Interviewer: A tryptophan stands out at this site, closing a helix just before a proline-rich loop. The target is a four helix bundle protein from Labilithrix luteola, possibly one domain of it, and the binder is an antibody Fv.

Target: MLIKELAPIAEAIGRHDADLARQLRRAMSSVPLNVSEGAAQRGARRNSHYSIALGSAREALSALRTAAAWGYVPEPSADIIDRFDKVTATLYVIAQR

Starting design: VH: EVQLQQSGPELVKPGASVKMSCKASGYTSDEDKVNWVKQSHGKSLEWIGRILLENLKIFYNQKFKGKATLTVDKSSRTAHMELRSLTSADSALYFCVRTLQTSRDLLEYWGQGTTVTVSS VL: DILLTQSPAILSVSPGERVSFSCRASQSVIDYLHWYQQRTNGSPRLVIKYASKLDSGIPSRFSGSGSGTDFTLSINSVESEDIADYYCQQNLAPPLTFGGGTKLEIK

Folding the sequences together gives this model.
Amino acid sequence: MLIKELAPIAEAIGRHDADLARQLRRAMSSVPLNVSEGAAQRGARRNSHYSIALGSAREALSALRTAAAWGYVPEPSADIIDRFDKVTATLYVIAQR
Amino acid sequence: EVQLQQSGPELVKPGASVKMSCKASGYTSDEDKVNWVKQSHGKSLEWIGRILLENLKIFYNQKFKGKATLTVDKSSRTAHMELRSLTSADSALYFCVRTLQTSRDLLEYWGQGTTVTVSS
Amino acid sequence: DILLTQSPAILSVSPGERVSFSCRASQSVIDYLHWYQQRTNGSPRLVIKYASKLDSGIPSRFSGSGSGTDFTLSINSVESEDIADYYCQQNLAPPLTFGGGTKLEIK
Repeated sequence: MLIKELAPIAEAIGRHDADLARQLRRAMSSVPLNVSEGAAQRGARRNSHYSIALGSAREALSALRTAAAWGYVPEPSADIIDRFDKVTATLYVIAQR
Repeated sequence: EVQLQQSGPELVKPGASVKMSCKASGYTSDEDKVNWVKQSHGKSLEWIGRILLENLKIFYNQKFKGKATLTVDKSSRTAHMELRSLTSADSALYFCVRTLQTSRDLLEYWGQGTTVTVSS
Repeated sequence: DILLTQSPAILSVSPGERVSFSCRASQSVIDYLHWYQQRTNGSPRLVIKYASKLDSGIPSRFSGSGSGTDFTLSINSVESEDIADYYCQQNLAPPLTFGGGTKLEIK
């Protein structure tokens, strides 16, 4: 999903700041892993995993904006932001159950 | 709306240096970026680099490091590019290109270009 | 460096025909691909930004499509004012790079 689409940006960031690129990759990986774990759970454990996935999605977007502020990559495109908005909105609703 | 006026044509000898200017008028912001682009006789376009007006940080295309030097004089709203050790390969049309703060990373506003001709 | 390959080098069409310009990137640029028009003796002018977004003031006969590595600029009914060179350009990763251009001619 988003991981494949953002891999080129992570590579571009890594040419300037390996630590920030690692942070982005880790946050992006955490989203589907926690969604998968939450889908196998019930109750508070389910909601905890979806909340972690939500936080990871927000962290990933922040890493992209930070990289853009340093000038390593351009600002996230409108389509990329829209994809993050859809993911976080879905996770927010799911995590509230 | 921003407008960019570039300095006039340059006829120079091999081995010399040339410094061209790009003056902005109209709306500008300290968050704008100034890019330079070379257009060779075969019409190919090459990005030379950019200078960020906010912090004066410069990003060069590696191909042009040592060839081009980018500077800006904020008080006169004028960007400069110096090309050194000129050869016939440097004969080209050189554009300054402003990326407005609101346009974020687009090569949106182009000057008219400065022609550099290197001949003996 | 991300290489952009434009084809063909020249498009020759009759007025009113649909024309399409191709740009291929050596690696994914996502939607960070932009199209420029340059008329004879003119400066490049932005036409399409972010693969598919029409820039302000550009006629609606222009459109763009694609993502990743394969991109297309189209003019659905070519007019004489569209005679120009067309370039794709990526700004995902420095150095910013341009395609080699496609010249549009009208028969």

How does the binder sit?

Designer: It spans that loop and the neighboring helices. All structures and binding outcomes here come from computation, not experiment. Numbering is sequential along each chain; binder residues carry VH or VL, and target residues have no prefix.

Interviewer: Are VL Asp31→Glu and VL Lys53→Gln worth keeping?

Designer: No, predicted binding declines sharply. VL Asp31 hydrogen-bonds to Ser77 near the like-charged Asp79, which forms a salt bridge with VL Lys53. Lengthening the acid while removing the positive charge may leave repulsion unbalanced, but the candidate has no reliable pose to check.

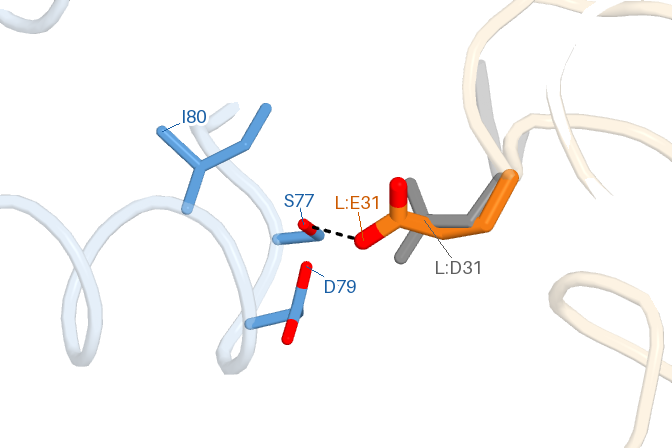
VL Asp31→Glu beside Ser77, Asp79 and Ile80, with the old side chain gray, the new one orange and target residues blue. Here and below, any dashes link polar atoms that lie close in one sampled model; only those that persist from model to model count as bonds in the text.

Interviewer: Do VL Asp31→Leu and VL Tyr32→Ala gain or lose affinity?

Designer: They lose a great deal of predicted affinity, and placement becomes uncertain. VL Tyr32 lies against Pro74, Ser77 and Ile80 and hydrogen-bonds to the backbone of Glu75 and Ser77. Alanine cannot fill that role, and leucine cannot make VL Asp31's hydrogen bond. Either loss could matter.

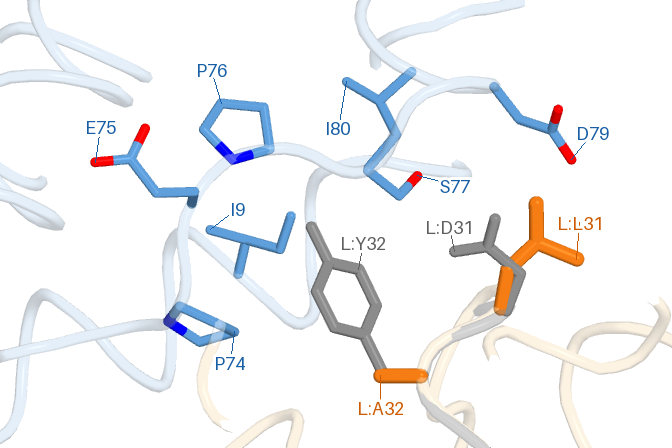
VL Tyr32→Ala and VL Asp31→Leu, overlaid on the earlier pose, near Pro74, Glu75, Ser77 and Ile80.

Interviewer: What is the expected effect of VL Ala93→Asp?

Designer: It is expected to enhance binding. In CDR-L3, alanine only grazes Ala12 and Arg15. Aspartate rests against Ala12 and forms a salt bridge with Arg15, so complementary charge probably explains the gain. This becomes the best design so far.

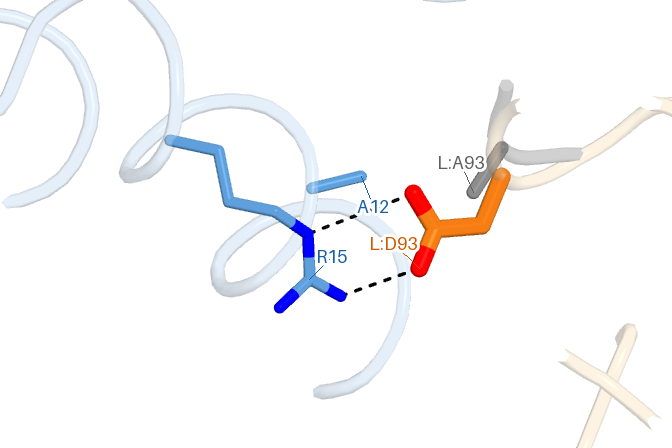
VL Ala93→Asp with Ala12 and Arg15.

Interviewer: Do VH Arg50→Trp and VL Leu92→Ala make a weaker binder?

Designer: Yes, far weaker in the prediction, with no dependable pose. VH Arg50 only brushes Gly71, while VL Leu92 covers Pro8 and Ile9. Alanine would give up hydrophobic contact and tryptophan might crowd its surroundings, but I cannot separate those effects.

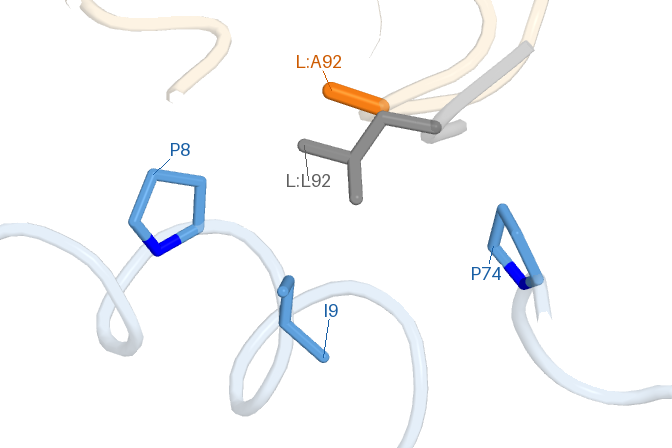
VL Leu92→Ala with Pro8, Ile9 and Pro74.

Interviewer: Do VH Asp30→Ser and VL Asn91→Met make it bind better?

Designer: No, modelled binding stays about the same, so neither is kept. VH position 30 makes no lasting contact with either side chain, and VL position 91 just skims Pro74 both times.

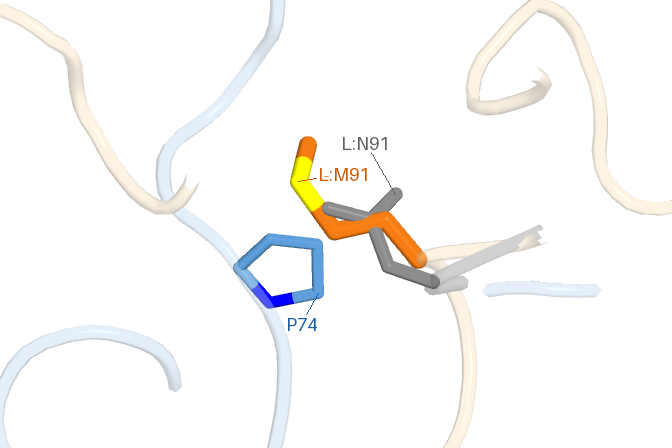
VL Asn91→Met with Pro74.

Interviewer: How do VH Arg104→Pro and VL Asp93→Gly stack up against the best design so far?

Designer: Ahead in predicted binding, and both carry forward. In CDR-H3, proline lies against Glu75 as arginine does. Glycine surrenders the Ala12 contact and Arg15 salt bridge, while VL Leu92 gains Pro74. Proline might stiffen its loop helpfully, but the contacts do not clearly explain the gain.

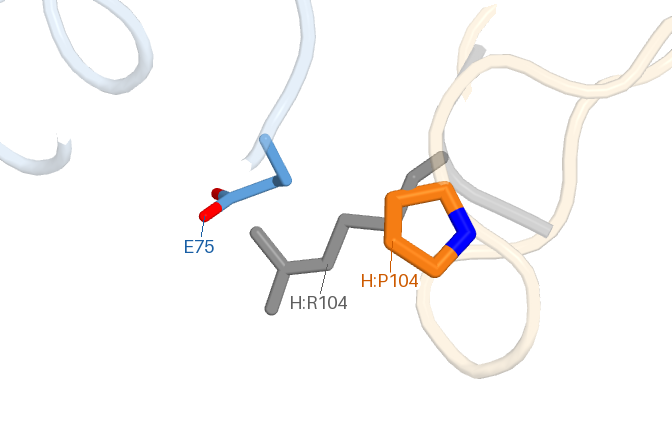
VH Arg104→Pro with Glu75.

Interviewer: Would VL Ile30→Thr be worth adopting?

Designer: No, computed binding declines. Isoleucine in CDR-L1 covers Pro8 and Ile9, whereas threonine meets Glu5 instead. VL Tyr32 picks up Ile9, but VL Leu92 loses Pro74. I infer that this greasy patch suits the larger, nonpolar side chain.

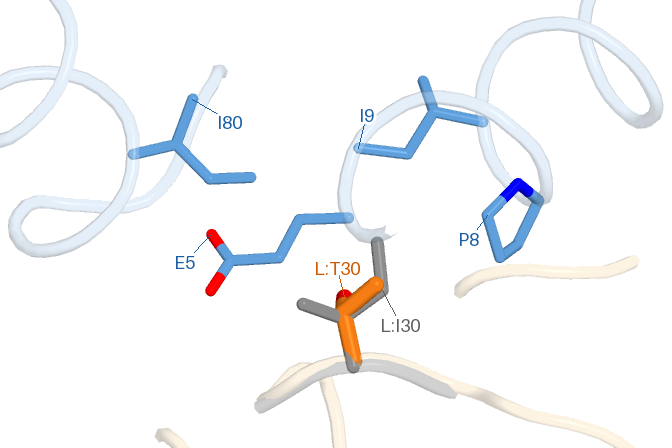
VL Ile30→Thr with Glu5, Pro8, Ile9 and Ile80.

Interviewer: What happens to affinity with VL Ile30→Met and VL Tyr50→Gln?

Designer: Predicted affinity falls steeply, and no convincing pose emerges. The candidate replaces both a branched side chain on Pro8 and Ile9 and a ring against Ser77. The flexible replacements may fit those surfaces less snugly, though their shares of the loss are unknown.

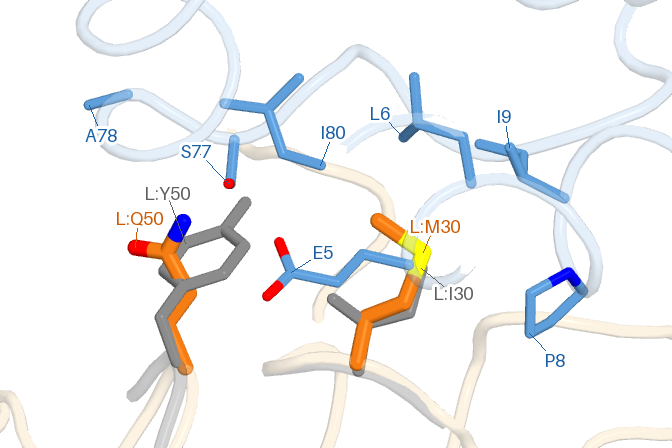
VL Ile30→Met and VL Tyr50→Gln near Pro8, Ile9, Ser77 and Ile80.

Interviewer: What should I expect from VL Leu92→Phe?

Designer: It is expected to diminish binding greatly. Phenylalanine keeps leucine's contacts with Pro8 and Ile9 but loses Pro74, and VH Phe59 comes off Gly71. The ring may be bulky enough to shift the binder, suggesting that shape matters here as well as hydrophobicity.

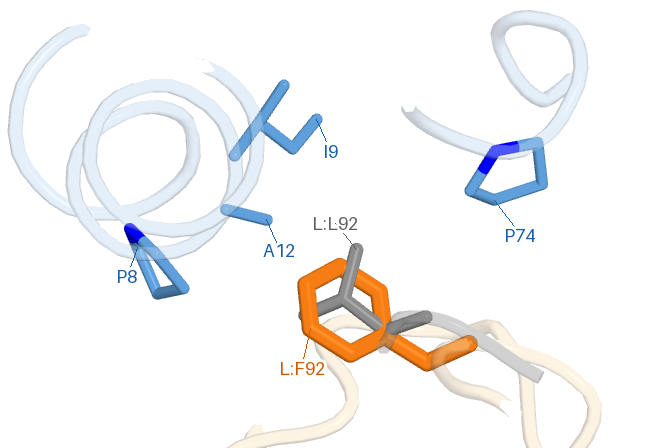
VL Leu92→Phe with Pro8, Ile9, Ala12 and Pro74.

Interviewer: Is the candidate with VH Asp105→Glu and VL Ser28→Gln weaker?

Designer: Yes, it is predicted to be much weaker. Glutamate preserves the Pro74 contact and the hydrogen bond to Glu75's backbone, but brings its charge close to that of Glu75. Glutamine settles onto Pro8, which serine hardly reaches, while VL Ile30 and VL Leu92 lose Pro8 and VH Phe59 loses Gly71. Repulsion and displaced packing could both contribute.

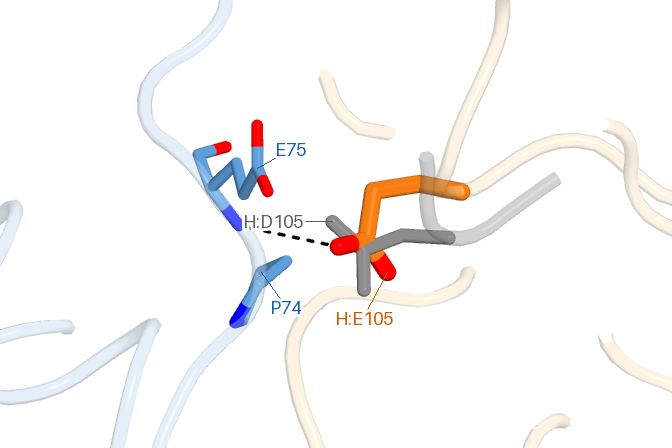
VH Asp105→Glu with Pro74 and Glu75.

Interviewer: Does binding go up with VL Gly93→Asp and VL Pro94→Leu?

Designer: Yes, predicted binding rises, making this the best design so far. Aspartate restores the Ala12 contact and Arg15 salt bridge. Leucine, like proline, only brushes His16 and Tyr72, adding a light touch on Gly71. VL Ile30 gains Ile80, and VL Leu92 loses Pro74. The bridge plausibly helps, but leucine's share is unresolved.

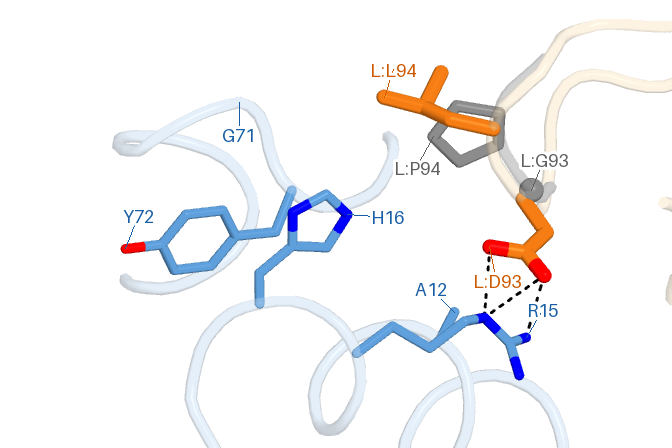
VL Pro94→Leu and VL Gly93→Asp with Ala12, Arg15, His16, Gly71 and Tyr72.

Interviewer: Where do VH Leu52→Tyr and VL Asp31→Ile stand?

Designer: Far behind in modelled binding. Isoleucine removes the like charge near Asp79, but trades the Ser77 hydrogen bond for simple packing. Tyrosine grazes Gly71, where leucine also skims Trp70. VH Lys57 gains a hydrogen bond to Trp70's backbone and VL Ser28 meets Pro8, but VH Phe59 loses His16, VL Ile30 loses Ile80 and VL Tyr50 loses Ser77. Aspartate's short polar reach may be valuable, though it never changes alone.

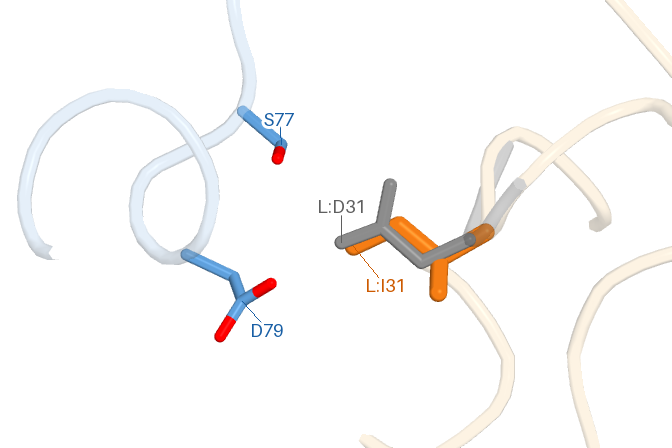
VL Asp31→Ile with Ser77 and Asp79.

Interviewer: Are VH Lys57→Ile and VH Asp105→Tyr worth having?

Designer: No, predicted binding drops heavily. Isoleucine sits against Trp70, which lysine scarcely touches. Tyrosine contacts Gly71, Val73 and Pro74 and hydrogen-bonds to Ala68's backbone, but gives up aspartate's bond to Glu75's backbone. That loss might matter; the added contacts alone would not suggest this outcome.

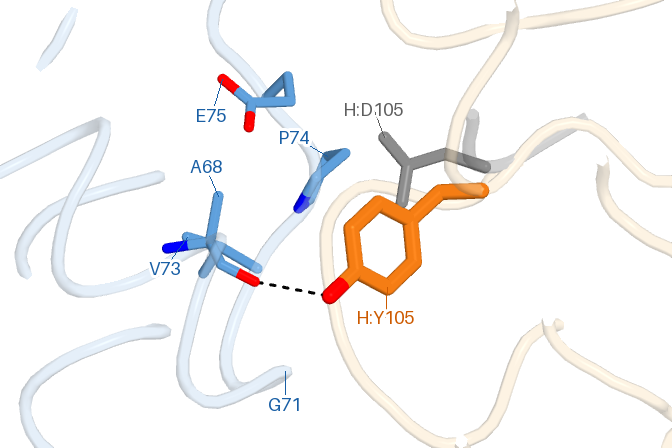
VH Asp105→Tyr with Ala68, Gly71, Val73, Pro74 and Glu75.

Interviewer: Do VH Phe59→Trp and VL Asp93→Thr gain affinity or lose it?

Designer: They lose predicted affinity. Phenylalanine in CDR-H2 rests on His16 and Gly71, while tryptophan finds no stable contact. Threonine drops the Arg15 bridge and only skims Ala12. VL Leu92 swaps Pro8 for Pro74, and VH Pro104 leaves Glu75. Both mutations remove contacts, so either could be responsible.

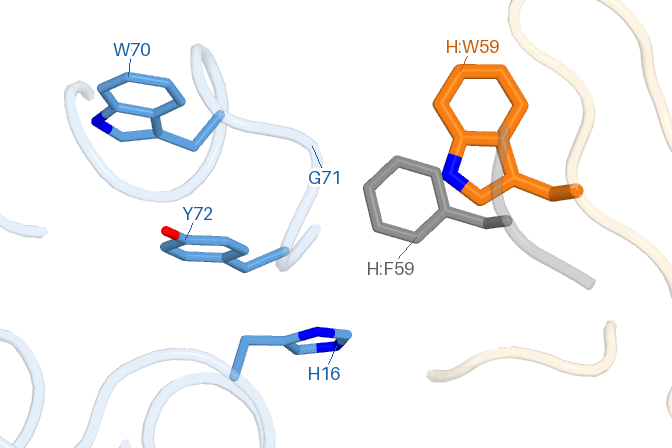
VH Phe59→Trp with His16, Trp70, Gly71 and Tyr72.

Interviewer: What is the forecast for VL Tyr50→His and VL Leu92→Tyr?

Designer: Binding is expected to diminish severely, with no trustworthy pose. Histidine offers a smaller ring where tyrosine meets Ser77, and tyrosine adds bulk where leucine covers Pro8 and Ile9. Crowding would fit the phenylalanine result at VL position 92, but histidine could also contribute.

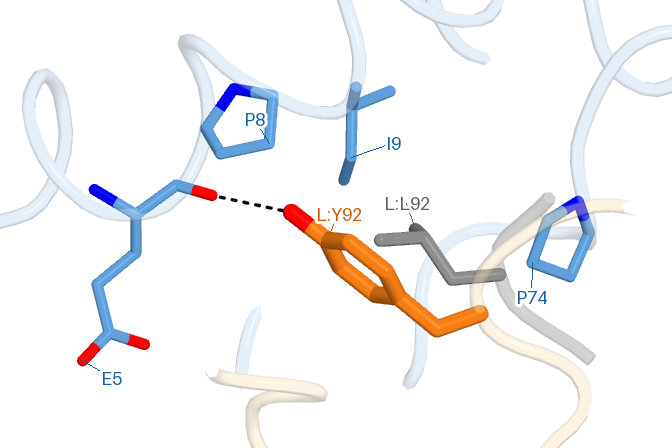
VL Leu92→Tyr with Glu5, Pro8, Ile9 and Pro74.

Interviewer: Do VL Asp93→Gly and VL Leu94→Thr weaken the binder?

Designer: Not weaker, just roughly equivalent in the prediction, so the best design so far stays. Glycine loses Ala12 and the Arg15 bridge, while threonine replaces leucine's glancing contacts with a hydrogen bond to His16. One polar interaction may offset the other.

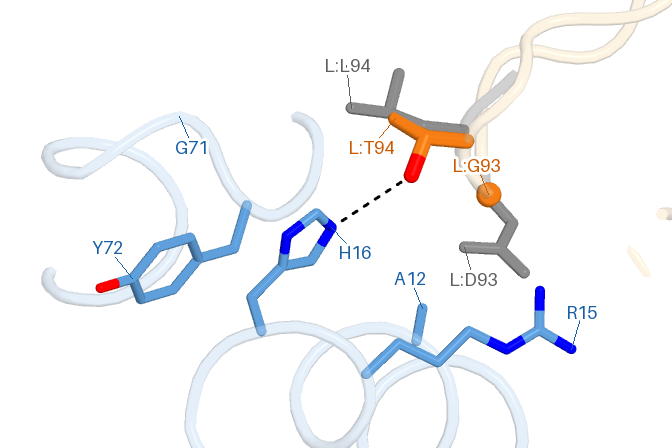
VL Leu94→Thr and VL Asp93→Gly with Ala12, Arg15, His16, Gly71 and Tyr72.

Interviewer: Which design is best overall?

Designer: The one carrying VH Arg104→Pro, VL Ala93→Asp and VL Pro94→Leu. It is predicted to bind far better than the start, with a confidently modelled interface.

Final design: VH: EVQLQQSGPELVKPGASVKMSCKASGYTSDEDKVNWVKQSHGKSLEWIGRILLENLKIFYNQKFKGKATLTVDKSSRTAHMELRSLTSADSALYFCVRTLQTSPDLLEYWGQGTTVTVSS VL: DILLTQSPAILSVSPGERVSFSCRASQSVIDYLHWYQQRTNGSPRLVIKYASKLDSGIPSRFSGSGSGTDFTLSINSVESEDIADYYCQQNLDLPLTFGGGTKLEIK

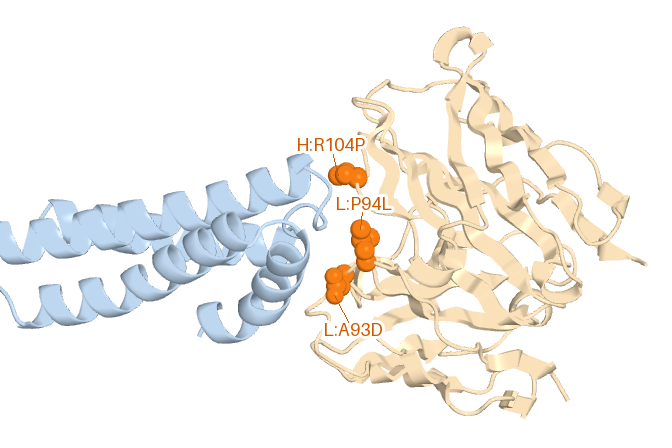
The final complex, with the target pale blue, the binder pale orange and side chains that differ from the start as orange spheres.

Interviewer: What does this target want from a binder?

Designer: The predictions favor branched hydrophobic side chains, VL Ile30 and VL Leu92, over the patch around Ile9. Along the loop, they favor keeping VL Tyr32 and VH Asp105 for backbone hydrogen bonds, VL Asp31 and VL Tyr50 at Ser77, VL Lys53 opposite Asp79, and VH Phe59 on His16 and Gly71, though that evidence comes from paired mutations. VH Pro104 fits against Glu75. VL Asp93 suits Arg15, but its bridge appears dispensable alongside some other changes.

They disfavor threonine at VL position 30 and an aromatic ring at VL position 92. More tentatively, avoid a longer acid beside Glu75 or Asp79, and added bulk that wins new contacts at the expense of established ones.